# Side-chain replacements in an antibody Fv modelled against a phosphopantetheine attachment site protein

## The sequences and the site

The target was a phosphopantetheine attachment site family protein from Nocardiaceae, or possibly one domain of it: MPITDWLTERVACYLDVPARDIDPTTPLAEIGIDSVSALSLCGEVEERWRIPADATLVFDYPTIAEIAGYLAGELAPQAAAS

The starting binder was an antibody Fv of 223 residues: VH: QVQLQESGPGLVKPSETLSLTCTVSGFSITNAHWHWVRQAPGKGLEWLGVITNIRVTNYNTPFTSRLTISVDTSKNQFSLKLSSVTAADTAVYYCARSRRGVIDHWGQGTLVTVSS VL: EIVLTQSPDFQSVTPKEKVTITCRASQSVSKNLHWYQQKPDQSPKLLIKHATTLASGIPSRFSGSGSGTDFTLTINSLEAEDAATYYCQQEFSLPLTFGQGTKLEIK

Modelled complex:
Amino acid sequence: MPITDWLTERVACYLDVPARDIDPTTPLAEIGIDSVSALSLCGEVEERWRIPADATLVFDYPTIAEIAGYLAGELAPQAAAS
Amino acid sequence: QVQLQESGPGLVKPSETLSLTCTVSGFSITNAHWHWVRQAPGKGLEWLGVITNIRVTNYNTPFTSRLTISVDTSKNQFSLKLSSVTAADTAVYYCARSRRGVIDHWGQGTLVTVSS
Amino acid sequence: EIVLTQSPDFQSVTPKEKVTITCRASQSVSKNLHWYQQKPDQSPKLLIKHATTLASGIPSRFSGSGSGTDFTLTINSLEAEDAATYYCQQEFSLPLTFGQGTKLEIK
């Protein structure tokens, strides 16, 4: 499953809304994600992707699109440029 | 019909560990976030910490060195341990559930007195 | 840490009158602000969730308004059973915090 689709599905579960209703470019706080659910989302990211994630992840990357871009960069095979 | 019930000793000696259990009925503990909140006699509500649906914990700053919150999924319970207690820890202790960003259910509360 | 400051601390009110309680946050909490009622020797009870949404089973005389930093709980026609302490609480930022409480007493 693509990273963006997985993140959207998890956020939809925390909000109890259809995934199709979530704009991945809207800040999570604006669409209604609270601090406790954000803490849990970071834990799910770390478990699923094996990338260290704490609550600052959502602060540094406040949208699904931004989190997905960060994770894709961390998971990419070594590129010609660092 | 979600119900939360606190249990544990009502009297704890100074320097010992306060230990409480919250028994959850009518709802699976793996489907929500679980909080401890306390209230000293005549005072306001003080949030102690949370354990999330996936067992991530977060503790209020004054308690980070003394507080442990844990879950036993086989018993549908979560617990609090607060070490090195003093008279300042005398309070009514509440367990609570949150979902979708709001605490929506509270236990009845249990008074714990710290006294020699 | 987000500090919630309620006003007033205490109010003595005549039945049937309108009561307004305010909660001010030290920084924006968006709509992640909730109101609880606590009667003597009882646990808190959710009244208003997400600033404006009435919780299940709560009488329509209760209402909430606000967003950001300034929030209001209104009781449109006070009843004797409404004598209690009222708390606002935010879930926008950890640690979760409560206001200091507003005690309502019936004259």

Binder residues carry the prefix H: for the heavy chain or L: for the light chain, and target residues carry none. Numbering is sequential along each chain and follows no antibody scheme. All structures and binding outcomes came from computational prediction rather than measurement.

The site centred on a target helix bearing S35, V36, L39, S40, G43 and E44, flanked by the acidic loop residues D16 and D34. CDR-H1, CDR-H2 and CDR-L3 met the helix, while CDR-H3 reached both aspartates. Each trial modified the best design so far, termed the reference, and was compared with it.

## The binder surface facing V36, L39 and S40

Trial 1 introduced L:L94V+L:L96F into CDR-L3, where L:L94 had rested against S35 and L39, and L:L96 against V36. The variant was predicted to lose affinity for the target. L:V94 reached only L39, while L:F96 stayed on V36. H:V50 gained contact with V36 and H:R99 a salt bridge to D16, and H:T52 exchanged its L39 contact for a hydrogen bond to S40. L:E91, however, lost its V36 contact and its backbone-to-backbone hydrogen bond with S35. A poorer seating of CDR-L3 may have outweighed the gains, although neither replacement was tested alone.

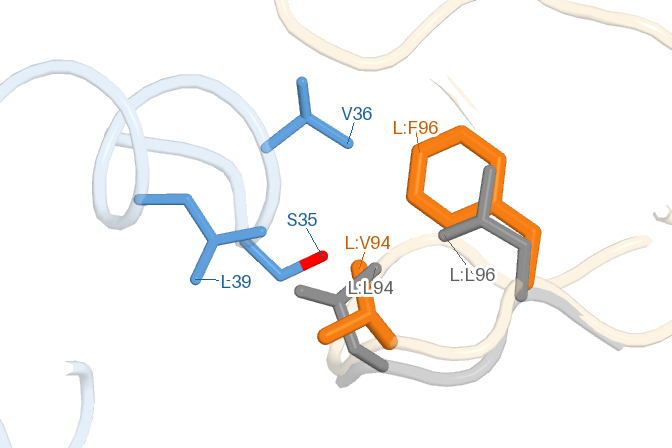
L:L94V+L:L96F beside S35, V36 and L39, with old side chains in gray, new ones in orange and target residues in blue. In every panel, a dashed line is a polar contact in that particular model; the discussion ignores those that don't recur across predictions.

Trial 2 combined H:T52I+H:R100M. The threonine had lain against L39 and S40, and the arginine had formed a salt bridge with D16. The pair was a large loss for predicted binding. The Fv could not be placed reliably on the target, so no new contacts could be read. Extra bulk at H:52, loss of its hydroxyl or loss of the charge at H:100 might each have contributed.

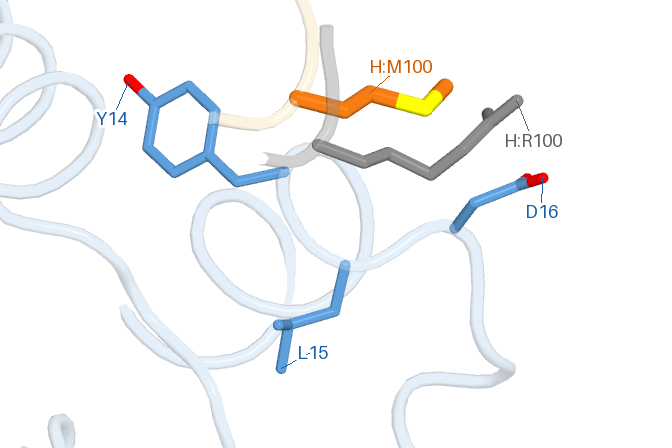
H:R100M with target residues Y14, L15 and D16.

In trial 3, H:H33L+L:L96T altered two residues that both touched V36. With these replacements, the binder was expected to bind far worse. Its position on the target became uncertain. Exchanging a flat, polar ring for leucine and a leucine for the smaller threonine plausibly spoiled the fit around V36.

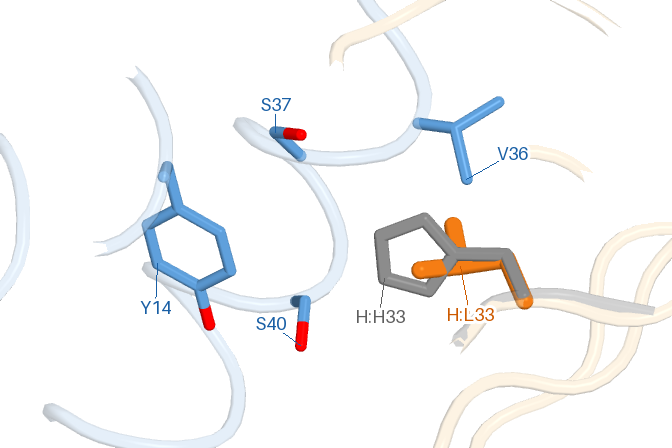
H:H33L superimposed on the earlier design's pose, with Y14, V36, S37 and S40.

Trial 4 made the single replacement H:T52Y at the CDR-H2 threonine adjoining L39 and S40. Against the reference, it lost heavily on computed binding. No dependable bound arrangement emerged, which suggested that an aromatic ring was too large for a position so close to the helix.

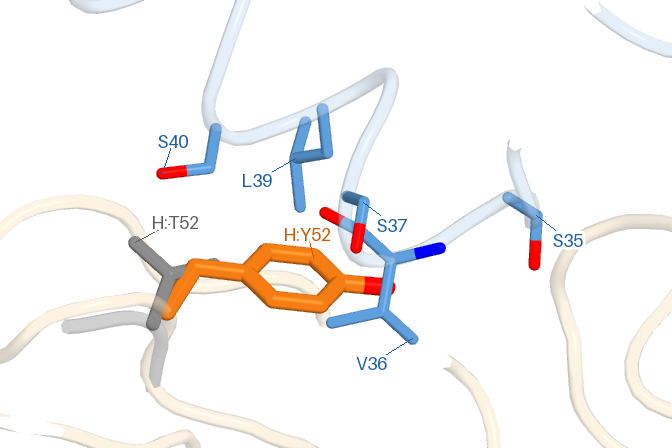
H:T52Y laid onto the earlier design's pose, with S35, V36, S37, L39 and S40.

Trial 5 tested H:V50M, at a valine that only grazed V36 and L39. Predicted binding trailed far behind that of the reference, and the model settled on no convincing complex. Light contact need not imply spare room: the longer methionine may have crowded the helix or neighbouring binder residues.

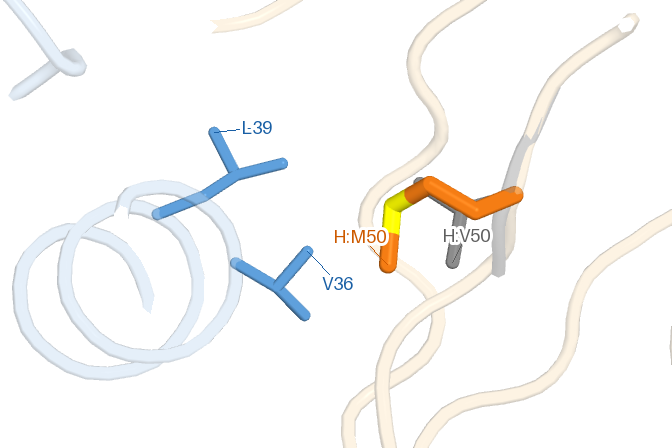
H:V50M near V36 and L39.

## The D34 loop and the adjoining helix

Trial 6 applied L:E91M to the starting design, which was still the reference. The glutamate had contacted D34 and V36 and hydrogen-bonded to S35 through its backbone, with its negative charge close to that of D34. The variant was predicted to gain affinity and became the reference. Methionine preserved both the packing and the backbone bonds, so the benefit probably came from removing charge repulsion while still filling the space.

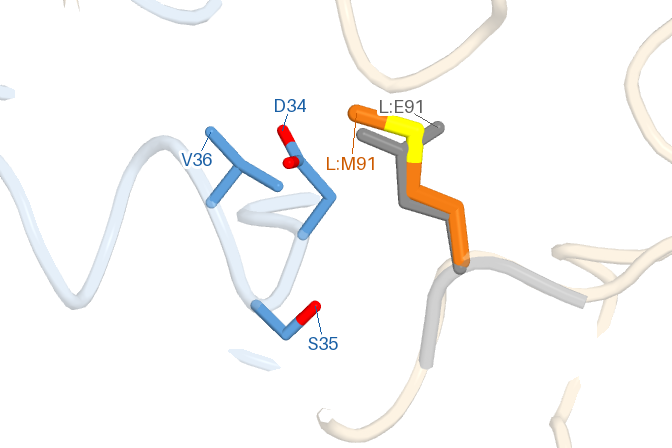
L:E91M with D34, S35 and V36.

Trial 7 introduced H:G101R+L:L94T. The glycine backbone had hydrogen-bonded to D34, and the leucine had covered S35 and L39. The combination was a severe loss for modelled binding and gave no trustworthy structure of the complex. Although arginine could in principle pair with D34, the glycine position may have lacked room for it, or threonine may have covered L39 too poorly.

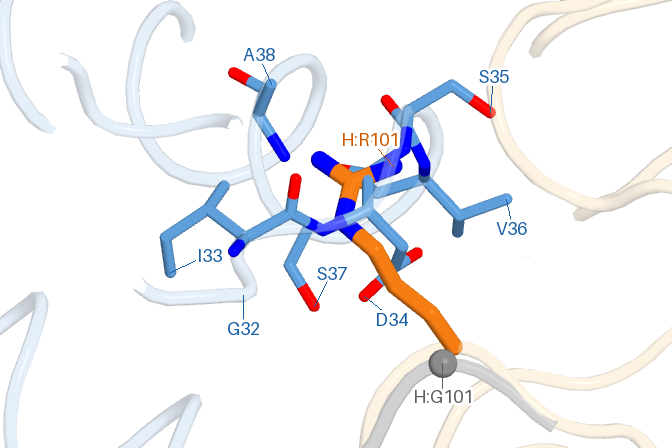
H:G101R superimposed on the earlier design's pose, with the target segment from G32 to A38.

Trial 8, H:T52Q+H:G101Y, changed the threonine beside L39 and S40 together with the glycine bonded to D34. Once both were replaced, the binder was expected to bind much less well. Its contacts could not be assigned with confidence. Both residues had grown, making crowding a reasonable explanation at either site.

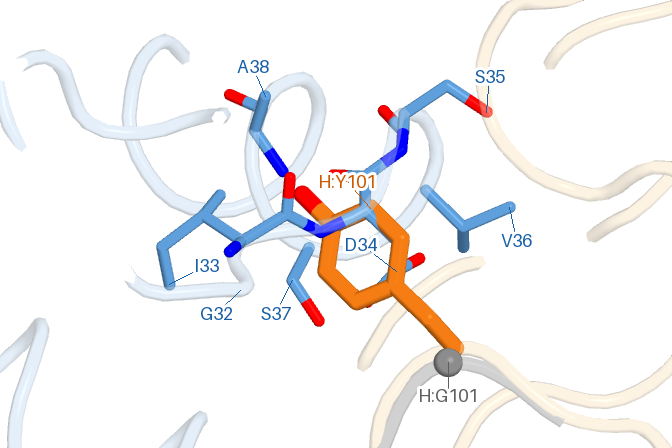
H:G101Y laid onto the earlier design's pose, with target residues G32 to A38.

Trial 9 paired H:I54S+L:L94H. The isoleucine had lain across S40, G43 and E44, and the leucine against S35 and L39. Relative to the reference, the pair lost on predicted binding by a wide margin. The bound orientation was unresolved. Two hydrophobic contacts with the helix had been made polar at once, which probably weakened packing, although their shares could not be separated.

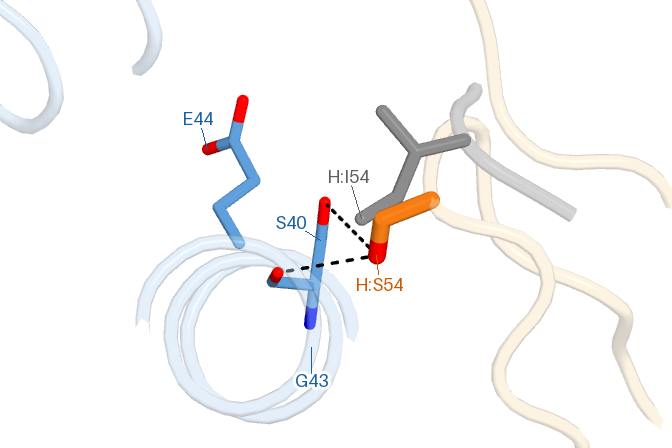
H:I54S with S40, G43 and E44.

## The margins at A29 and D16

Trial 10 made H:V102A+L:N32L. The valine had no persistent contact with the target, and the asparagine only brushed D34. Computed binding surpassed that of the reference, and both replacements were carried forward alongside L:E91M. L:L32 now lay against A29 and G32, whereas H:A102 still made no consistent contact. H:H33 also gained contact with S37, while H:G101 lost its hydrogen bond to D34. Leucine's cover of two small residues offered a plausible explanation, but an indirect effect of the alanine on CDR-H3 remained possible.

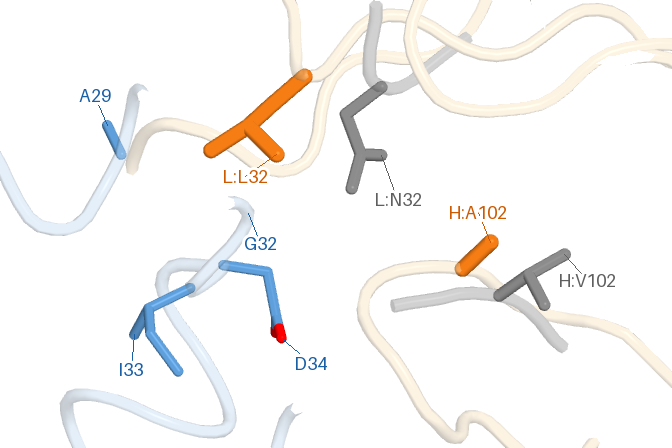
L:N32L+H:V102A with A29, G32, I33 and D34.

Trial 11, H:N53S+L:K31N, shortened two hydrogen-bonding residues: the asparagine had bonded to S40, and the lysine to the backbone of E30. The variant was predicted to lose affinity. H:S53 made only glancing contact with Y14 and S40, as did L:N31 with A29. The shorter side chains apparently could not span the gaps, and either missing bond might have mattered.

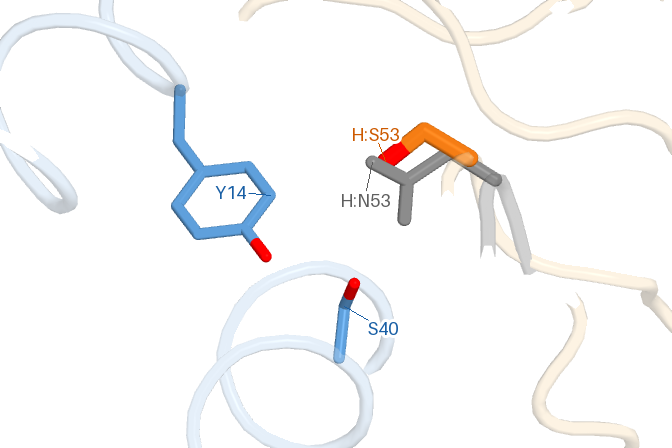
H:N53S beside Y14 and S40.

Trial 12 tested H:R100V, replacing the arginine that lay against D16 and formed a salt bridge with it. The replacement was approximately neutral for predicted binding and was not retained. The valine touched L15 instead, and L:L32 gained contact with D34. Either the new packing compensated or the salt bridge had contributed little, as is common for ion pairs exposed to water.

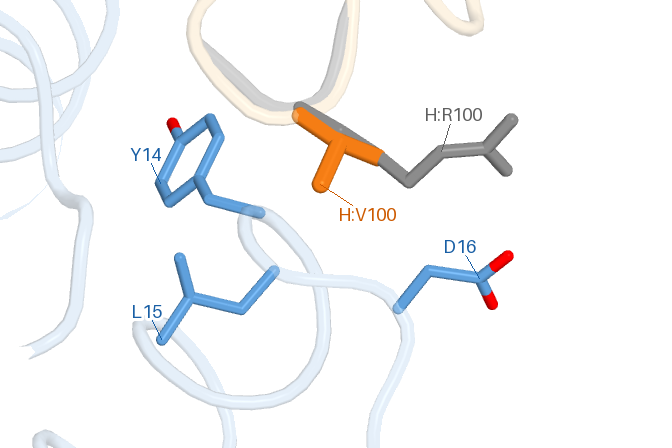
H:R100V with Y14, L15 and D16.

## CDR-L3 around S35

Trial 13 combined H:R55G+L:M91R. The arginine had made no lasting target contact, while the methionine had touched D34 and V36 and held S35 through backbone hydrogen bonds. With both replacements made, the binder was expected to bind far worse. L:R91 nevertheless kept those contacts and added a salt bridge to D34, and H:G55 remained unengaged. L:L32 gained contact with D34, but H:H33 lost its packing against S37 and H:I54 against S40. The new charge or a more flexible CDR-H2 might have been responsible.

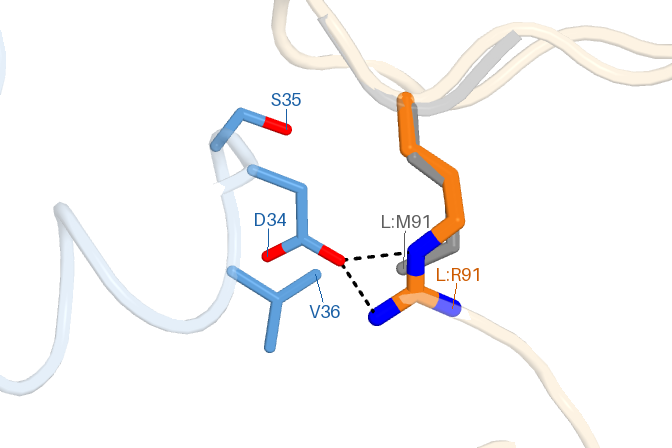
L:M91R beside D34, S35 and V36.

Trial 14 introduced L:S30T+L:L94I. The serine had skimmed A29 and E30, and the leucine had rested on S35 and L39. Against the reference, the pair lost on modelled binding. L:T30 grazed only A29, L:I94 retained both partners, and L:L32 gained contact with D34. These small differences did not explain the result.

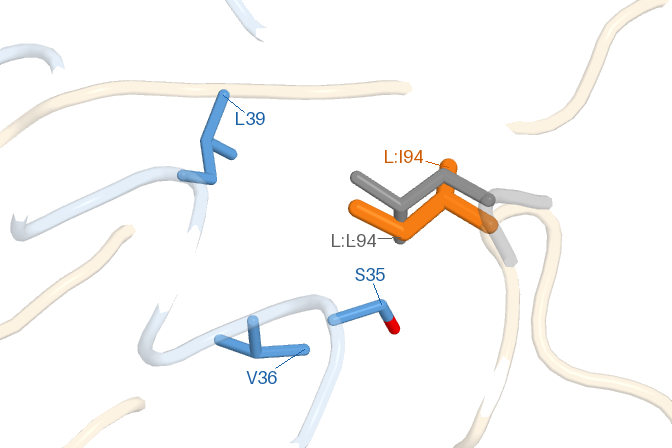
L:L94I with S35, V36 and L39.

Trial 15 examined L:M91R alone, at the methionine adjoining D34, S35 and V36. Predicted binding fell far below that of the reference, so this replacement sufficed for a large loss without H:R55G. The arginine again kept the local contacts and paired with D34, which L:L32 also touched, but packing was lost between H:H33 and S37 and between H:V50 and V36. Since methionine outperformed both glutamate and arginine, the position probably suited an uncharged side chain. Removing water from arginine and accommodating its bulk may have cost more than the salt bridge returned.

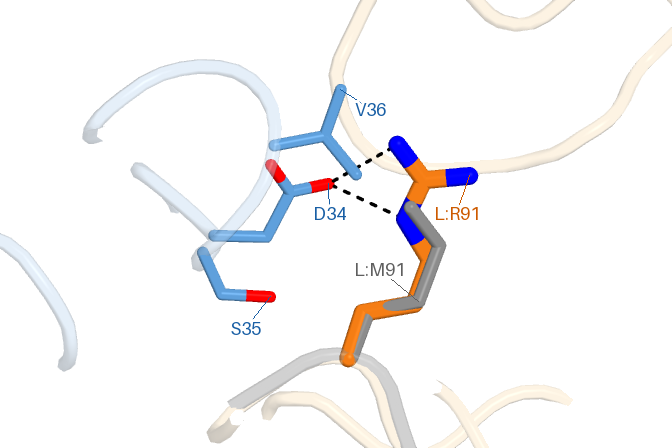
The single replacement L:M91R with D34, S35 and V36.

## The interface as a whole

The best design, from trial 10, carried H:V102A+L:N32L+L:E91M: VH: QVQLQESGPGLVKPSETLSLTCTVSGFSITNAHWHWVRQAPGKGLEWLGVITNIRVTNYNTPFTSRLTISVDTSKNQFSLKLSSVTAADTAVYYCARSRRGAIDHWGQGTLVTVSS VL: EIVLTQSPDFQSVTPKEKVTITCRASQSVSKLLHWYQQKPDQSPKLLIKHATTLASGIPSRFSGSGSGTDFTLTINSLEAEDAATYYCQQMFSLPLTFGQGTKLEIK

It was predicted to bind far better than the starting design, and its interface was modelled with confidence.

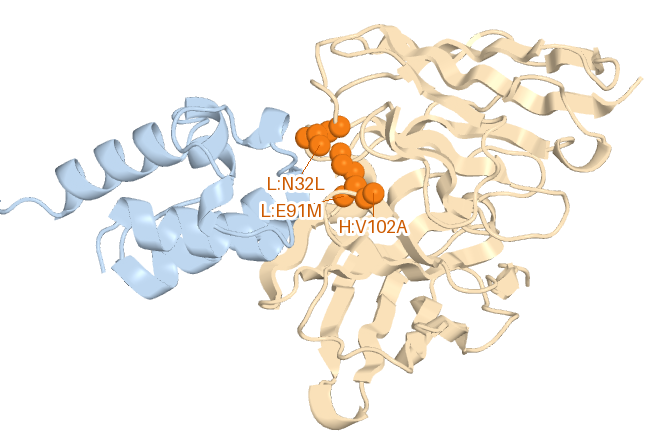
The final complex, with the target in pale blue, the binder in pale orange and side chains that differ from the start as orange spheres.

The predictions favored a close, largely nonpolar fit around the target helix. H:H33, H:V50, L:M91 and L:L96 surrounded V36; H:T52, H:V56 and L:L94 met L39; and H:I54 covered S40, G43 and E44. Hydrogen bonds joined H:H33 to S37, H:N53 to S40, L:K31 to the E30 backbone and the L:M91 backbone to S35. At the margin, L:L32 and L:F92 covered A29.

The clearest predicted preferences were for uncharged methionine at L:91 and compact residues at H:50 and H:52, whereas H:100 accepted either arginine or valine. Paired replacements gave more tentative support to leucine at L:32 together with alanine at H:102, and to keeping the leucines at L:94 and L:96, histidine at H:33, isoleucine at H:54, glycine at H:101 and the hydrogen-bonding reach of H:N53 and L:K31. The predictions disfavored added bulk against the helix and either charge at L:91, even one complementary to D34.